Side-chain changes in an antibody Fv directed at the MPN domain of CBUD_1789

An arginine projects from a helix beside a patch of leucines and isoleucines on the target, the MPN domain of the UPF0758 protein CBUD_1789 from Coxiella burnetii. The binder is an antibody Fv placed over this site. All structures and effects described here are computed predictions, not measurements.

Target sequence: QLGCTQDAQQLLYAQLRHHESEVFACLFLDNRHRIIQFEKLFYGSINQASVHPREIIKRALYHNSAALIVAHNHPSGVPDPSQADRAATTHLKEALALIDVRLLDHIIIGDRNSFSFAESGLL

Starting Fv: VH: EVQLVESGGGLVKPGGSLRLSCAASGFTFSDYFMHWVRQTPEKRLEWVATILFDGNRKYFPDSVKGRFTISRDNAKNSLYLQMNSLRAEDTAVYYCARFDLGLDTFKLIGLDVWGQGTTVTVSS VL: DIVMTQTPLSLSVTPGQPASISCKSSQRLVGSNGKGALNWYLQKPGQSPQLLIYYVSNRFSGVPDRFSGSGSGTDFTLKISRVEAEDVGVYYCMQMVRAPPTFGGGTKVEIK

Folding the sequences together gives this model.
């Protein structure tokens, strides 16, 4: 699982680092935390209006997911989570729990580094 | 105005079957999880079934699993509970209820709208 | 299953006086902020349950500010600062932190 988190960070960094606007993406995982699918779902500033747990839940159900890792980039280059990032993460975790899907991490991609909610104890 | 209206309750003998319906109006039905919750004669509230947006994912407690089926028709804004092999302990008022994920507030709201209930009595 | 235990089972209150209802869970109801999805419902005589408080302390739309919720962990409280005649009924807590969702046994509130 820790190795899966590091592999996920590398993949997400490669996929998101080049976007000039905020992009929110999901890694859909099976019961053994193997990647089923990667999808970029929402574009533009991450807030209540742009992050839609209903759509994330629909995609998780479509892929028959057991777990997710979610990610977005900060075009500013600073990967520190905003208050909105923290609120949305908590809400998504609780919503996914209703359907027996674990939120394993939320990763924020900056210019040179990333921020992991799980590694920081914020999940 | 947001409304849920149940129907289909009645008196049935043990082993019998009954189908409950719930008609929804005043909101986008397909955006919500839907639940059935029952209230026993002792006034206990018990969750009975959940159905997700797409109608394919369904959840039940062990007490009714295998005997009850939940379904929805999003085109008709309707929720159903098929109850088979009914037992005396299934006697209750059955409510349909809407589950609000709290998308505007980033906090789960839960069962925010309930119907008026329909009474199911299982006795000889 | 998480067992939700309410006390008292009933209360008789003089109008205008406060009331307090306790709900205790058999396991911690912990979200990332130390709180979880714990709700309070009122069922007035002859009616279905109606949502009063969601997520421990948030009043649902249209609920008077004399109702307040608090608590964390295993201990949760609903308070009515001044009971009115329209507050009569049975109050239930409900948790949605862990499947299956479960309700407390109810607290009947009457006017004396």
């Amino acid at each position: 699982q820790l190795g899966c988190t590091q592999d996920a960070q590398q993949l997400l960094y490669a996929q998101l680092r080049h976007h000039e606007s905020e992009v929110f993406a999901c890694l859909f995982l099976d019961n053994r935390h193997r990647i089923i699918q990667f999808e970029k779902l929402f574009y533009g500033s991450i807030n209540q209006a742009s992050v839609h747990p209903r759509e994330i839940i629909k995609r998780a159900l479509y892929h028959n997911s057991a777990a997710l890792i979610v990610a977005h980039n900060h075009p500013s280059g600073v990967p520190d989570p905003s208050q909105a990032d923290r609120a949305a993460t908590t809400h998504l975790k609780e919503a996914l729990a209703l359907i027996d899907v674990r939120l394993l991490d939320h990763i924020i991609i900056g210019d040179r580094n990333s921020f992991s909610f799980a590694e920081s104890g914020l999940l | 105005e947001v409304q849920l209206v149940e129907s289909g309750g009645g008196l049935v003998k043990p082993g019998g079957s009954l189908r409950l319906s719930c008609a929804a109006s005043g909101f986008t039905f397909s955006d919500y999880f839907m639940h059935w919750v029952r209230q026993t004669p002792e006034k206990r509230l018990e969750w009975v079934a959940t159905i997700l947006f797409d109608g394919n994912r369904k959840y039940f407690p062990d007490s009714v699993k295998g005997r009850f089926t939940i379904s929805r028709d999003n085109a008709k804004n309707s929720l159903y509970l098929q109850m088979n092999s009914l037992r005396a302990e299934d006697t209750a008022v059955y409510y349909c209820a809407r589950f609000d994920l709290g998308l505007d507030t980033f906090k789960l709201i839960g069962l925010d709208v309930w119907g008026q209930g329909t009474t199911v009595t299982v006795s000889s | 299953d998480i067992v939700m235990t309410q006390t008292p089972l009933s209360l008789s209150v003089t109008p205008g006086q406060p009331a307090s209802i306790s709900c205790k869970s058999s396991q911690r109801l912990v979200g990332s902020n130390g709180k979880g999805a714990l709700n309070w419902y009122l069922q007035k005589p002859g009616q279905s349950p109606q949502l009063l408080i969601y997520y421990v302390s948030n009043r649902f739309s249209g609920v008077p500010d004399r109702f307040s919720g608090s608590g964390s962990g295993t201990d949760f409280t609903l308070k009515i600062s001044r009971v009115e005649a329209e507050d009569v009924g049975v109050y239930y807590c409900m948790q949605m932190v862990r499947a299956p969702p479960t309700f407390g046994g109810g607290t009947k509130v009457e006017i004396k």

Binder residues carry H: for the heavy chain or L: for the light chain, and target residues have no prefix. Numbering is sequential along each chain and follows no antibody scheme.

In the starting design, the first baseline, H:Asp31 forms a salt bridge with Arg54, and H:Phe53 lies across Arg54, Ile57 and Lys58. H:Phe33 and H:Leu52 together cover Ile57, Leu61 and Ile99. CDR-H3 reaches Gln48, Pro53 and the helix bearing His91 and Leu98, while L:Tyr55 hydrogen bonds to Glu94.

The predicted outcome of H:Phe106Gly, in CDR-H3, is no real change in binding. The ring rests against Gln48, Ala87, Ala88 and His91, whereas glycine only grazes Gln48 and His91. Elsewhere, hydrogen bonds from the binder backbone to Arg54 and Gln48 disappear, and H:Tyr59 gains one to the Ile99 backbone. The baseline stays.

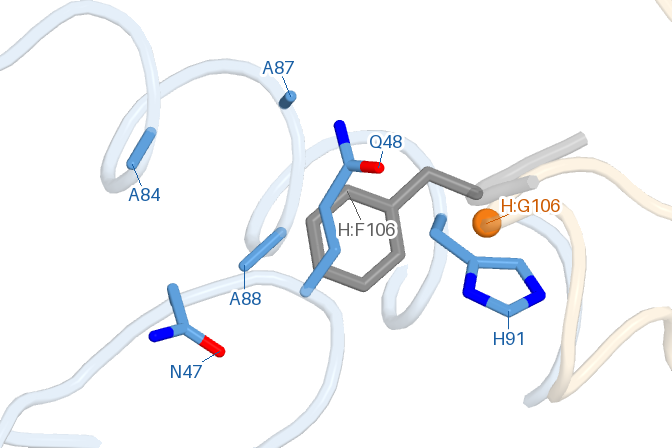
H:Phe106Gly near Gln48, Ala87, Ala88 and His91, with the old side chain gray, the new residue orange and target residues blue. Dashes in these pictures mark polar contacts in a single prediction; the description keeps to bonds found in a majority of the models.

If H:Leu103Ile is introduced into CDR-H3, binding is expected to improve. Leucine contacts Pro53, and isoleucine reaches both Pro53 and Arg54. Branching closer to the backbone may fit this helix surface better while keeping the side chain nonpolar. This mutant becomes the baseline.

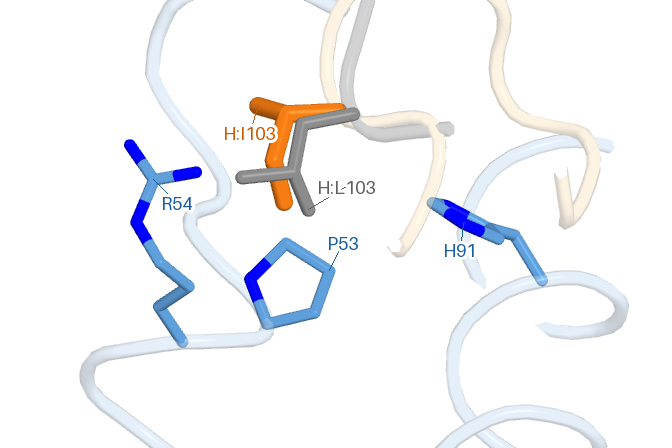
H:Leu103Ile with Pro53, Arg54 and His91.

Relative to the new baseline, H:Phe106Gly is predicted to bind about the same. The ring's packing against Ala87, Ala88 and His91 gives way to a backbone hydrogen bond to His91, and H:Asp31 gains a salt bridge to Arg54. The ring appears dispensable, although the change is not kept.

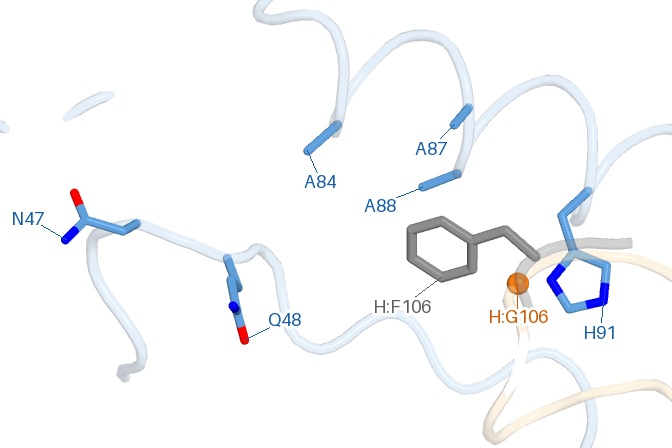
H:Phe106Gly with Ala87, Ala88 and His91.

The computed outcome of H:Tyr59His, in CDR-H2, is a loss of binding. Tyrosine lightly brushes Leu98, Ile99 and Asp100, and the smaller histidine no longer reaches Ile99. Nearby H:Arg57 also loses its hydrogen bond to Asn64, so the tyrosine, which is retained, may help to position its neighbour.

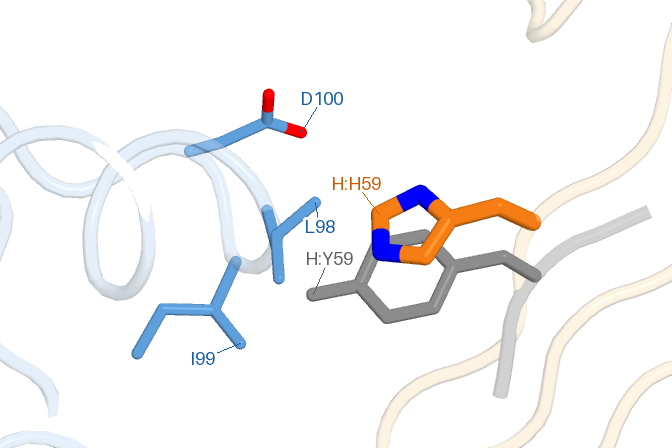
H:Tyr59His with Leu98, Ile99 and Asp100.

If H:Phe53Leu/H:Asp104Glu/H:Phe106Gly/L:Arg98Lys is introduced, binding is expected to weaken. In CDR-H2, H:Leu53 keeps the contact with Lys58 but gives up Arg54 and Ile57. H:Glu104 and H:Gly106 make little or no contact, and L:98 in CDR-L3 makes no lasting contact with either side chain. Reduced coverage at H:53 is a plausible cause, but the mutant does not isolate it.

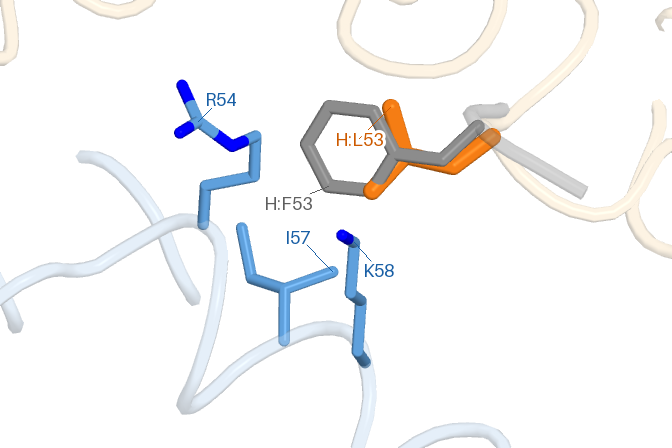
H:Phe53Leu with Arg54, Ile57 and Lys58.

Compared with the baseline, H:Leu101Met in CDR-H3 is predicted to bind worse. Both residues lie against Arg54 and Ile57 and hydrogen bond to His91 through the backbone. The mutant even adds contacts elsewhere, with Arg54 and Asn47, so the contacts do not explain the loss.

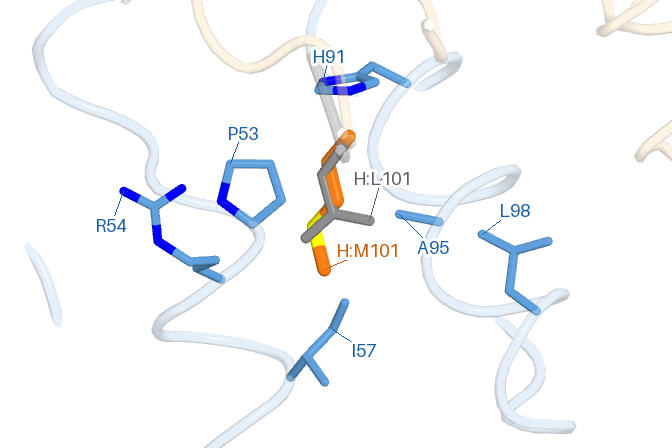
H:Leu101Met with Arg54, Ile57 and His91.

The modelled outcome of H:Phe53Gln is a large loss of binding. Phenylalanine spans Arg54, Ile57 and Lys58, while glutamine only skims the first two. New contacts elsewhere, including with His52 and Thr90, do not compensate. Ile57 and the aliphatic stems of the basic residues likely form a surface that suits a broad ring better than a polar amide or the smaller leucine.

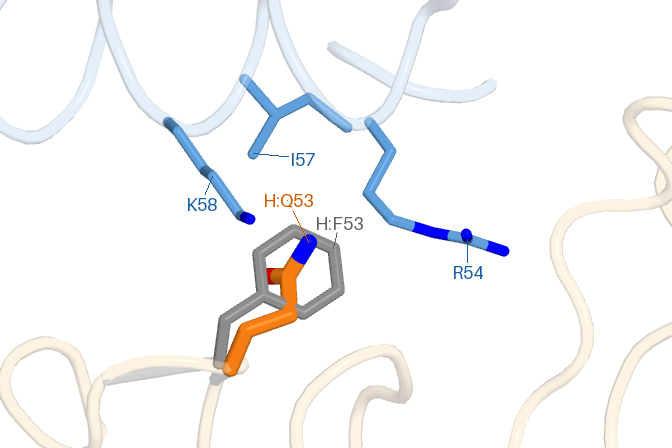
H:Phe53Gln with Arg54, Ile57 and Lys58.

If L:Tyr55His is introduced into CDR-L2, binding is expected to stay about the same. Histidine preserves both the hydrogen bond and the packing with Glu94, suggesting that either polar ring can serve. H:Ile103 and H:Phe106 lose some packing, while H:Asp31 gains a salt bridge to Arg54. Tyrosine remains in the baseline.

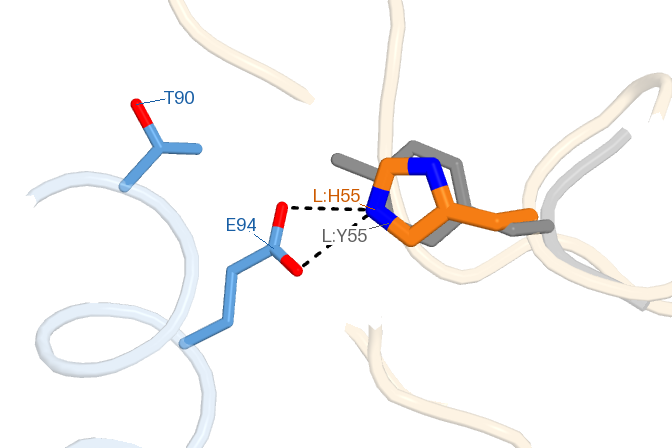
L:Tyr55His with Thr90 and Glu94.

Relative to the baseline, H:Arg57Tyr/H:Tyr59Met/H:Ile103Leu/L:Tyr55Lys is predicted to bind slightly worse. H:Tyr57 and H:Met59 both settle against Ile99, and L:Lys55 forms a salt bridge with Glu94. In exchange, H:57 loses its hydrogen bond to Asn64, and H:103 no longer reaches Arg54. The return to leucine undoes an earlier gain and may contribute, although its share cannot be separated.

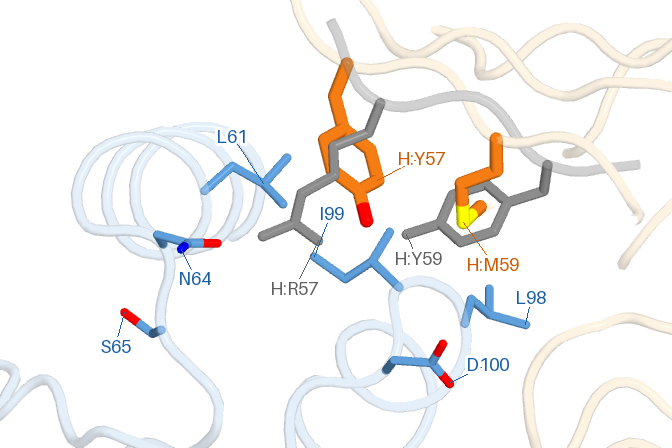
H:Arg57Tyr/H:Tyr59Met with Leu61, Asn64 and Ile99.

The predicted outcome of H:Asp31Arg, in CDR-H1, is no real change in binding. Arginine still lies against Arg54 but cannot make the salt bridge that aspartate forms here with Lys58. H:Phe53 and H:Ile103 lose some packing, and L:Ser32 gains contact with Thr90. Tolerance of a charge reversal suggests that the salt bridge contributes little. The change is not kept.

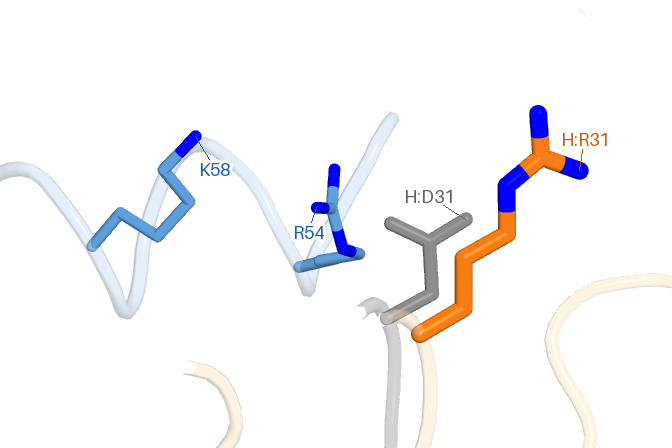
H:Asp31Arg with Arg54 and Lys58.

If H:Phe106Leu is introduced, binding is expected to improve slightly. Leucine keeps the contacts with Ala87, Ala88 and His91 and adds Gln48. It may fit this surface a little better than the flat ring, and the small effect agrees with the tolerance of glycine here. This mutant becomes the baseline.

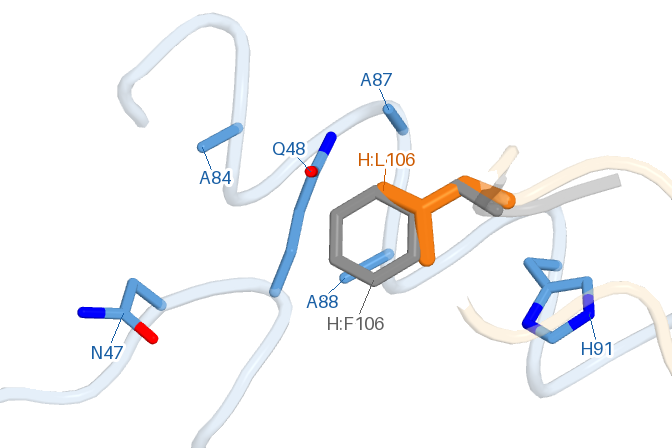
H:Phe106Leu with Gln48, Ala87, Ala88 and His91.

Against this baseline, L:Ala37Pro in CDR-L1 is predicted to bind about the same. Proline touches Glu94, where alanine makes no lasting contact, and H:Tyr59 closes on Ile99. These gains may be offset as H:Phe33 leaves Ile99 and H:Leu106 leaves Gln48. The baseline is unchanged.

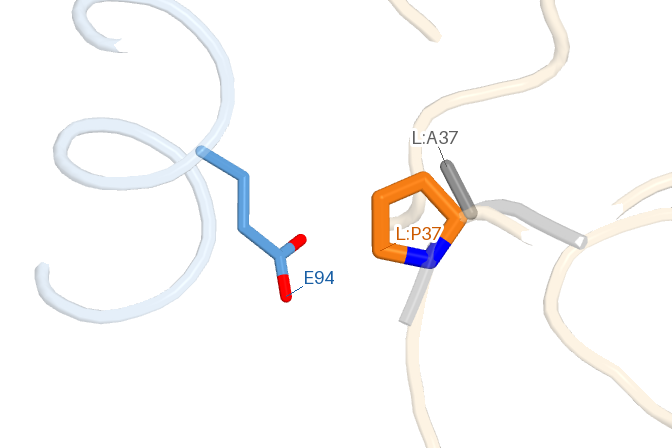
L:Ala37Pro with Glu94.

The computed outcome of H:Leu106Gly/L:Ala37Pro/L:Met96Ala/L:Pro100Arg is a gain in binding. The changed residues make little contact themselves: H:Gly106 gives up the leucine's packing, L:Pro37 does not consistently touch the target, and L:Ala96 and L:Arg100 in CDR-L3 only brush Leu98 and Asp100, respectively. Elsewhere, H:Asp31 pairs with Lys58, H:Arg57 hydrogen bonds to the Ile99 backbone, and H:Leu101 meets Arg54. The benefit may therefore be indirect, and no single change can be credited. All four pass into the baseline.

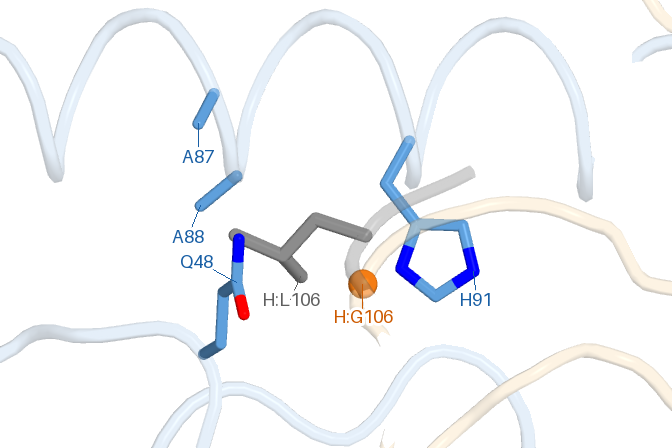
H:Leu106Gly with Gln48, Ala87, Ala88 and His91.

If H:Leu101Thr is introduced, binding is expected to weaken greatly. Threonine keeps the backbone hydrogen bond to His91 but contacts Leu98 instead of Arg54. Neighbouring residues lose packing with Ile57 and Pro53, and the backbone hydrogen bond between L:Ala99 and Leu98 disappears. Together with the methionine result, this suggests that leucine's particular shape matters as well as its nonpolar character.

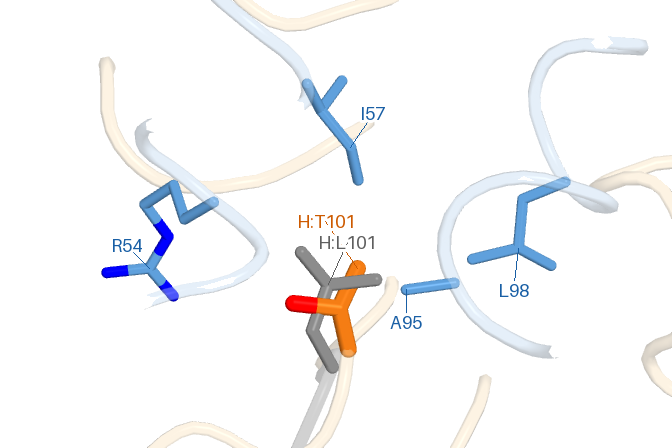
H:Leu101Thr with Arg54, Ile57, Ala95 and Leu98.

Relative to the baseline, H:Leu108Phe in CDR-H3 is predicted to bind far worse. Leucine sits against Glu94, Ala95 and Leu98. The mutant cannot be placed reliably on the target, so its contacts are unknown. The space over the small Ala95 may be too tight for a ring.

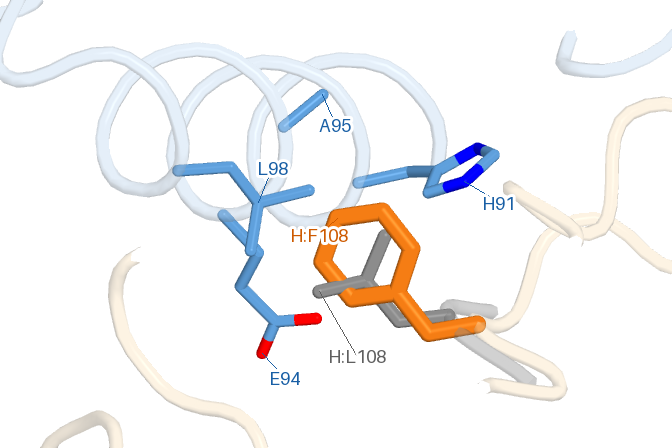
H:Leu108Phe with His91, Glu94, Ala95 and Leu98.

The modelled outcome of H:Phe53Leu/H:Leu108Ile/L:Ala96Met/L:Arg98Lys is a loss of binding. H:Leu53 again holds only Lys58, and H:Ile108 keeps Glu94 and Leu98 but misses Ala95. L:Lys98 preserves the salt bridge that the baseline arginine now makes with Asp100, and L:Met96 stays at the fringe of Leu98. H:Tyr59 gains a hydrogen bond to Asp100, while L:Ala99 loses its bond to Leu98. Poorer packing against both helices is a plausible joint cause.

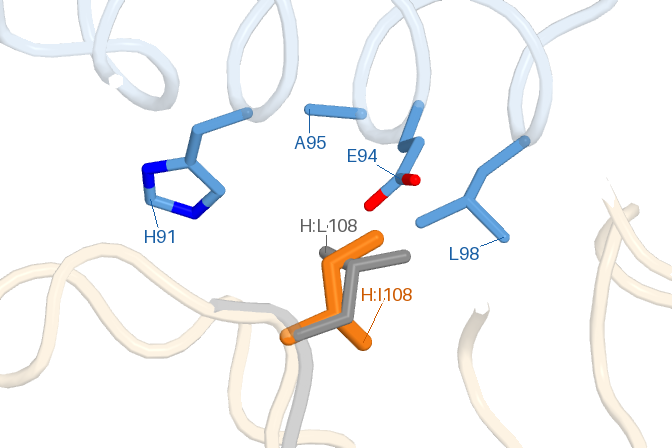
H:Leu108Ile with His91, Glu94, Ala95 and Leu98.

If L:Ser32Lys is introduced into CDR-L1, binding is expected to stay about the same. Serine grazes Thr90 and Glu94, whereas the longer lysine hydrogen bonds to the Gly121 backbone. Lost heavy-chain contacts with Arg54, Lys58 and Ile99 may cancel this gain, and serine is retained.

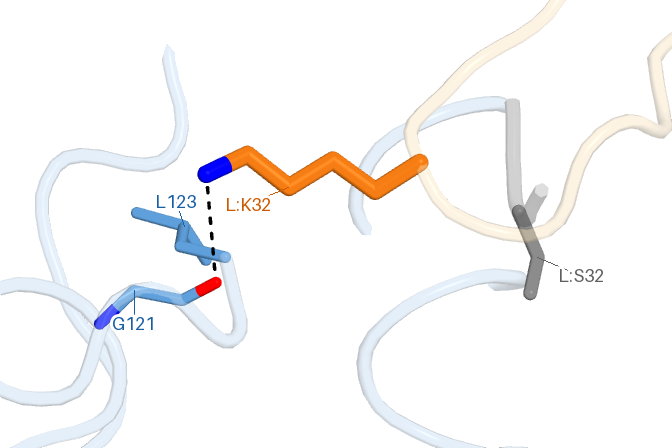
L:Ser32Lys with Gly121 and Leu123, the old binder overlaid on the new pose.

Compared with the baseline, H:Arg57Gln/H:Gly106Ser/L:Arg98Phe/L:Ala99Tyr is predicted to bind far worse. H:Gln57 bonds to the Leu61 backbone in place of the arginine's bonds to Asn64 and Ile99. CDR-L3 loses its salt bridge to Asp100 and its backbone bond to Leu98. The binder shifts, with L:Phe98 against Ile99, H:Ser106 against Glu94, and H:Phe33 leaving Ile57 and Leu98. The lost polar links may help to set the binder's position, although their separate roles are unresolved.

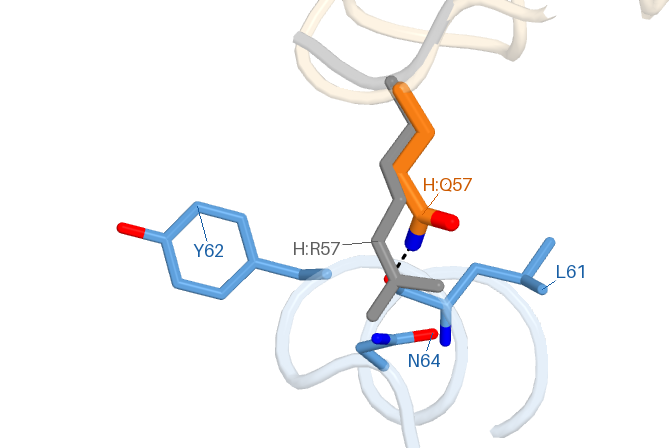
H:Arg57Gln with Leu61, Tyr62 and Asn64, the old binder overlaid on the new pose.

The predicted outcome of H:Phe33Leu/H:Phe53Ile/H:Ile103Ser/H:Thr105Gly is a large loss of binding. In the baseline, H:Phe33 of CDR-H1 bridges Ile57, Leu98 and Ile99, H:Phe53 and H:Ile103 cover the Arg54 helix, and H:Thr105 just reaches Gln48. No dependable complex emerges for the mutant. Shrinking several nonpolar side chains at once probably removes too much packing, but no single change can be blamed.

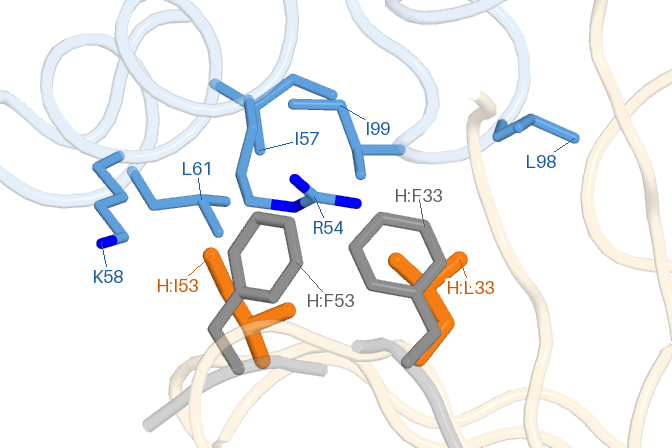
H:Phe33Leu/H:Phe53Ile with Arg54, Ile57, Lys58, Leu98 and Ile99.

The best design overall differs from the start by H:Leu103Ile/H:Phe106Gly/L:Ala37Pro/L:Met96Ala/L:Pro100Arg. It is predicted to bind far better than the starting Fv, and its interface is modelled with confidence.

Final Fv: VH: EVQLVESGGGLVKPGGSLRLSCAASGFTFSDYFMHWVRQTPEKRLEWVATILFDGNRKYFPDSVKGRFTISRDNAKNSLYLQMNSLRAEDTAVYYCARFDLGIDTGKLIGLDVWGQGTTVTVSS VL: DIVMTQTPLSLSVTPGQPASISCKSSQRLVGSNGKGPLNWYLQKPGQSPQLLIYYVSNRFSGVPDRFSGSGSGTDFTLKISRVEAEDVGVYYCMQAVRARPTFGGGTKVEIK

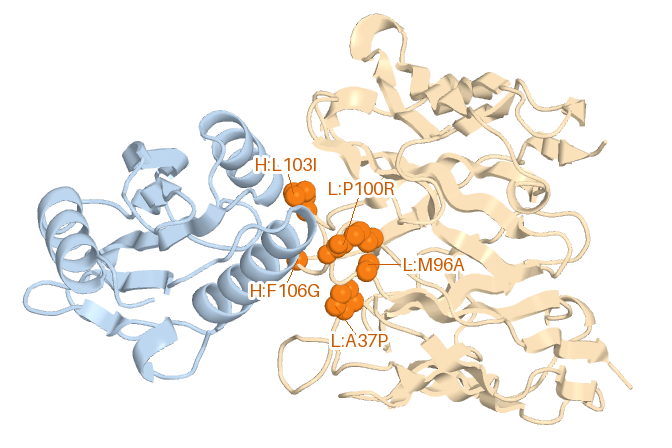
The final complex, with the target pale blue, the binder pale orange and side chains that differ from the start as orange spheres.

The predictions favor closely fitted nonpolar side chains over the two helices of this site. On the helix bearing Pro53, Arg54 and Ile57, they favor an aromatic ring at H:53, leucine at H:101 and isoleucine at H:103. Against Glu94, Ala95 and Leu98, they favor leucine at H:108. H:Phe33, H:Leu52 and H:Phe99 complete the nonpolar cover, although none is tested alone.

Around this core, the favored design keeps H:Arg57 bonded to Asn64 and the Ile99 backbone, with tyrosine beside it at H:59. It also places a hydrogen-bonding ring at L:55 for Glu94, a basic residue at L:98 for Asp100, and the backbone of L:Ala99 against that of Leu98. Positions H:31, H:106 and L:32 tolerate quite different residues. The predictions argue against a smaller or polar residue at H:53, methionine or threonine at H:101, a bulky ring at H:108, and removing the polar links of H:57 and CDR-L3 together.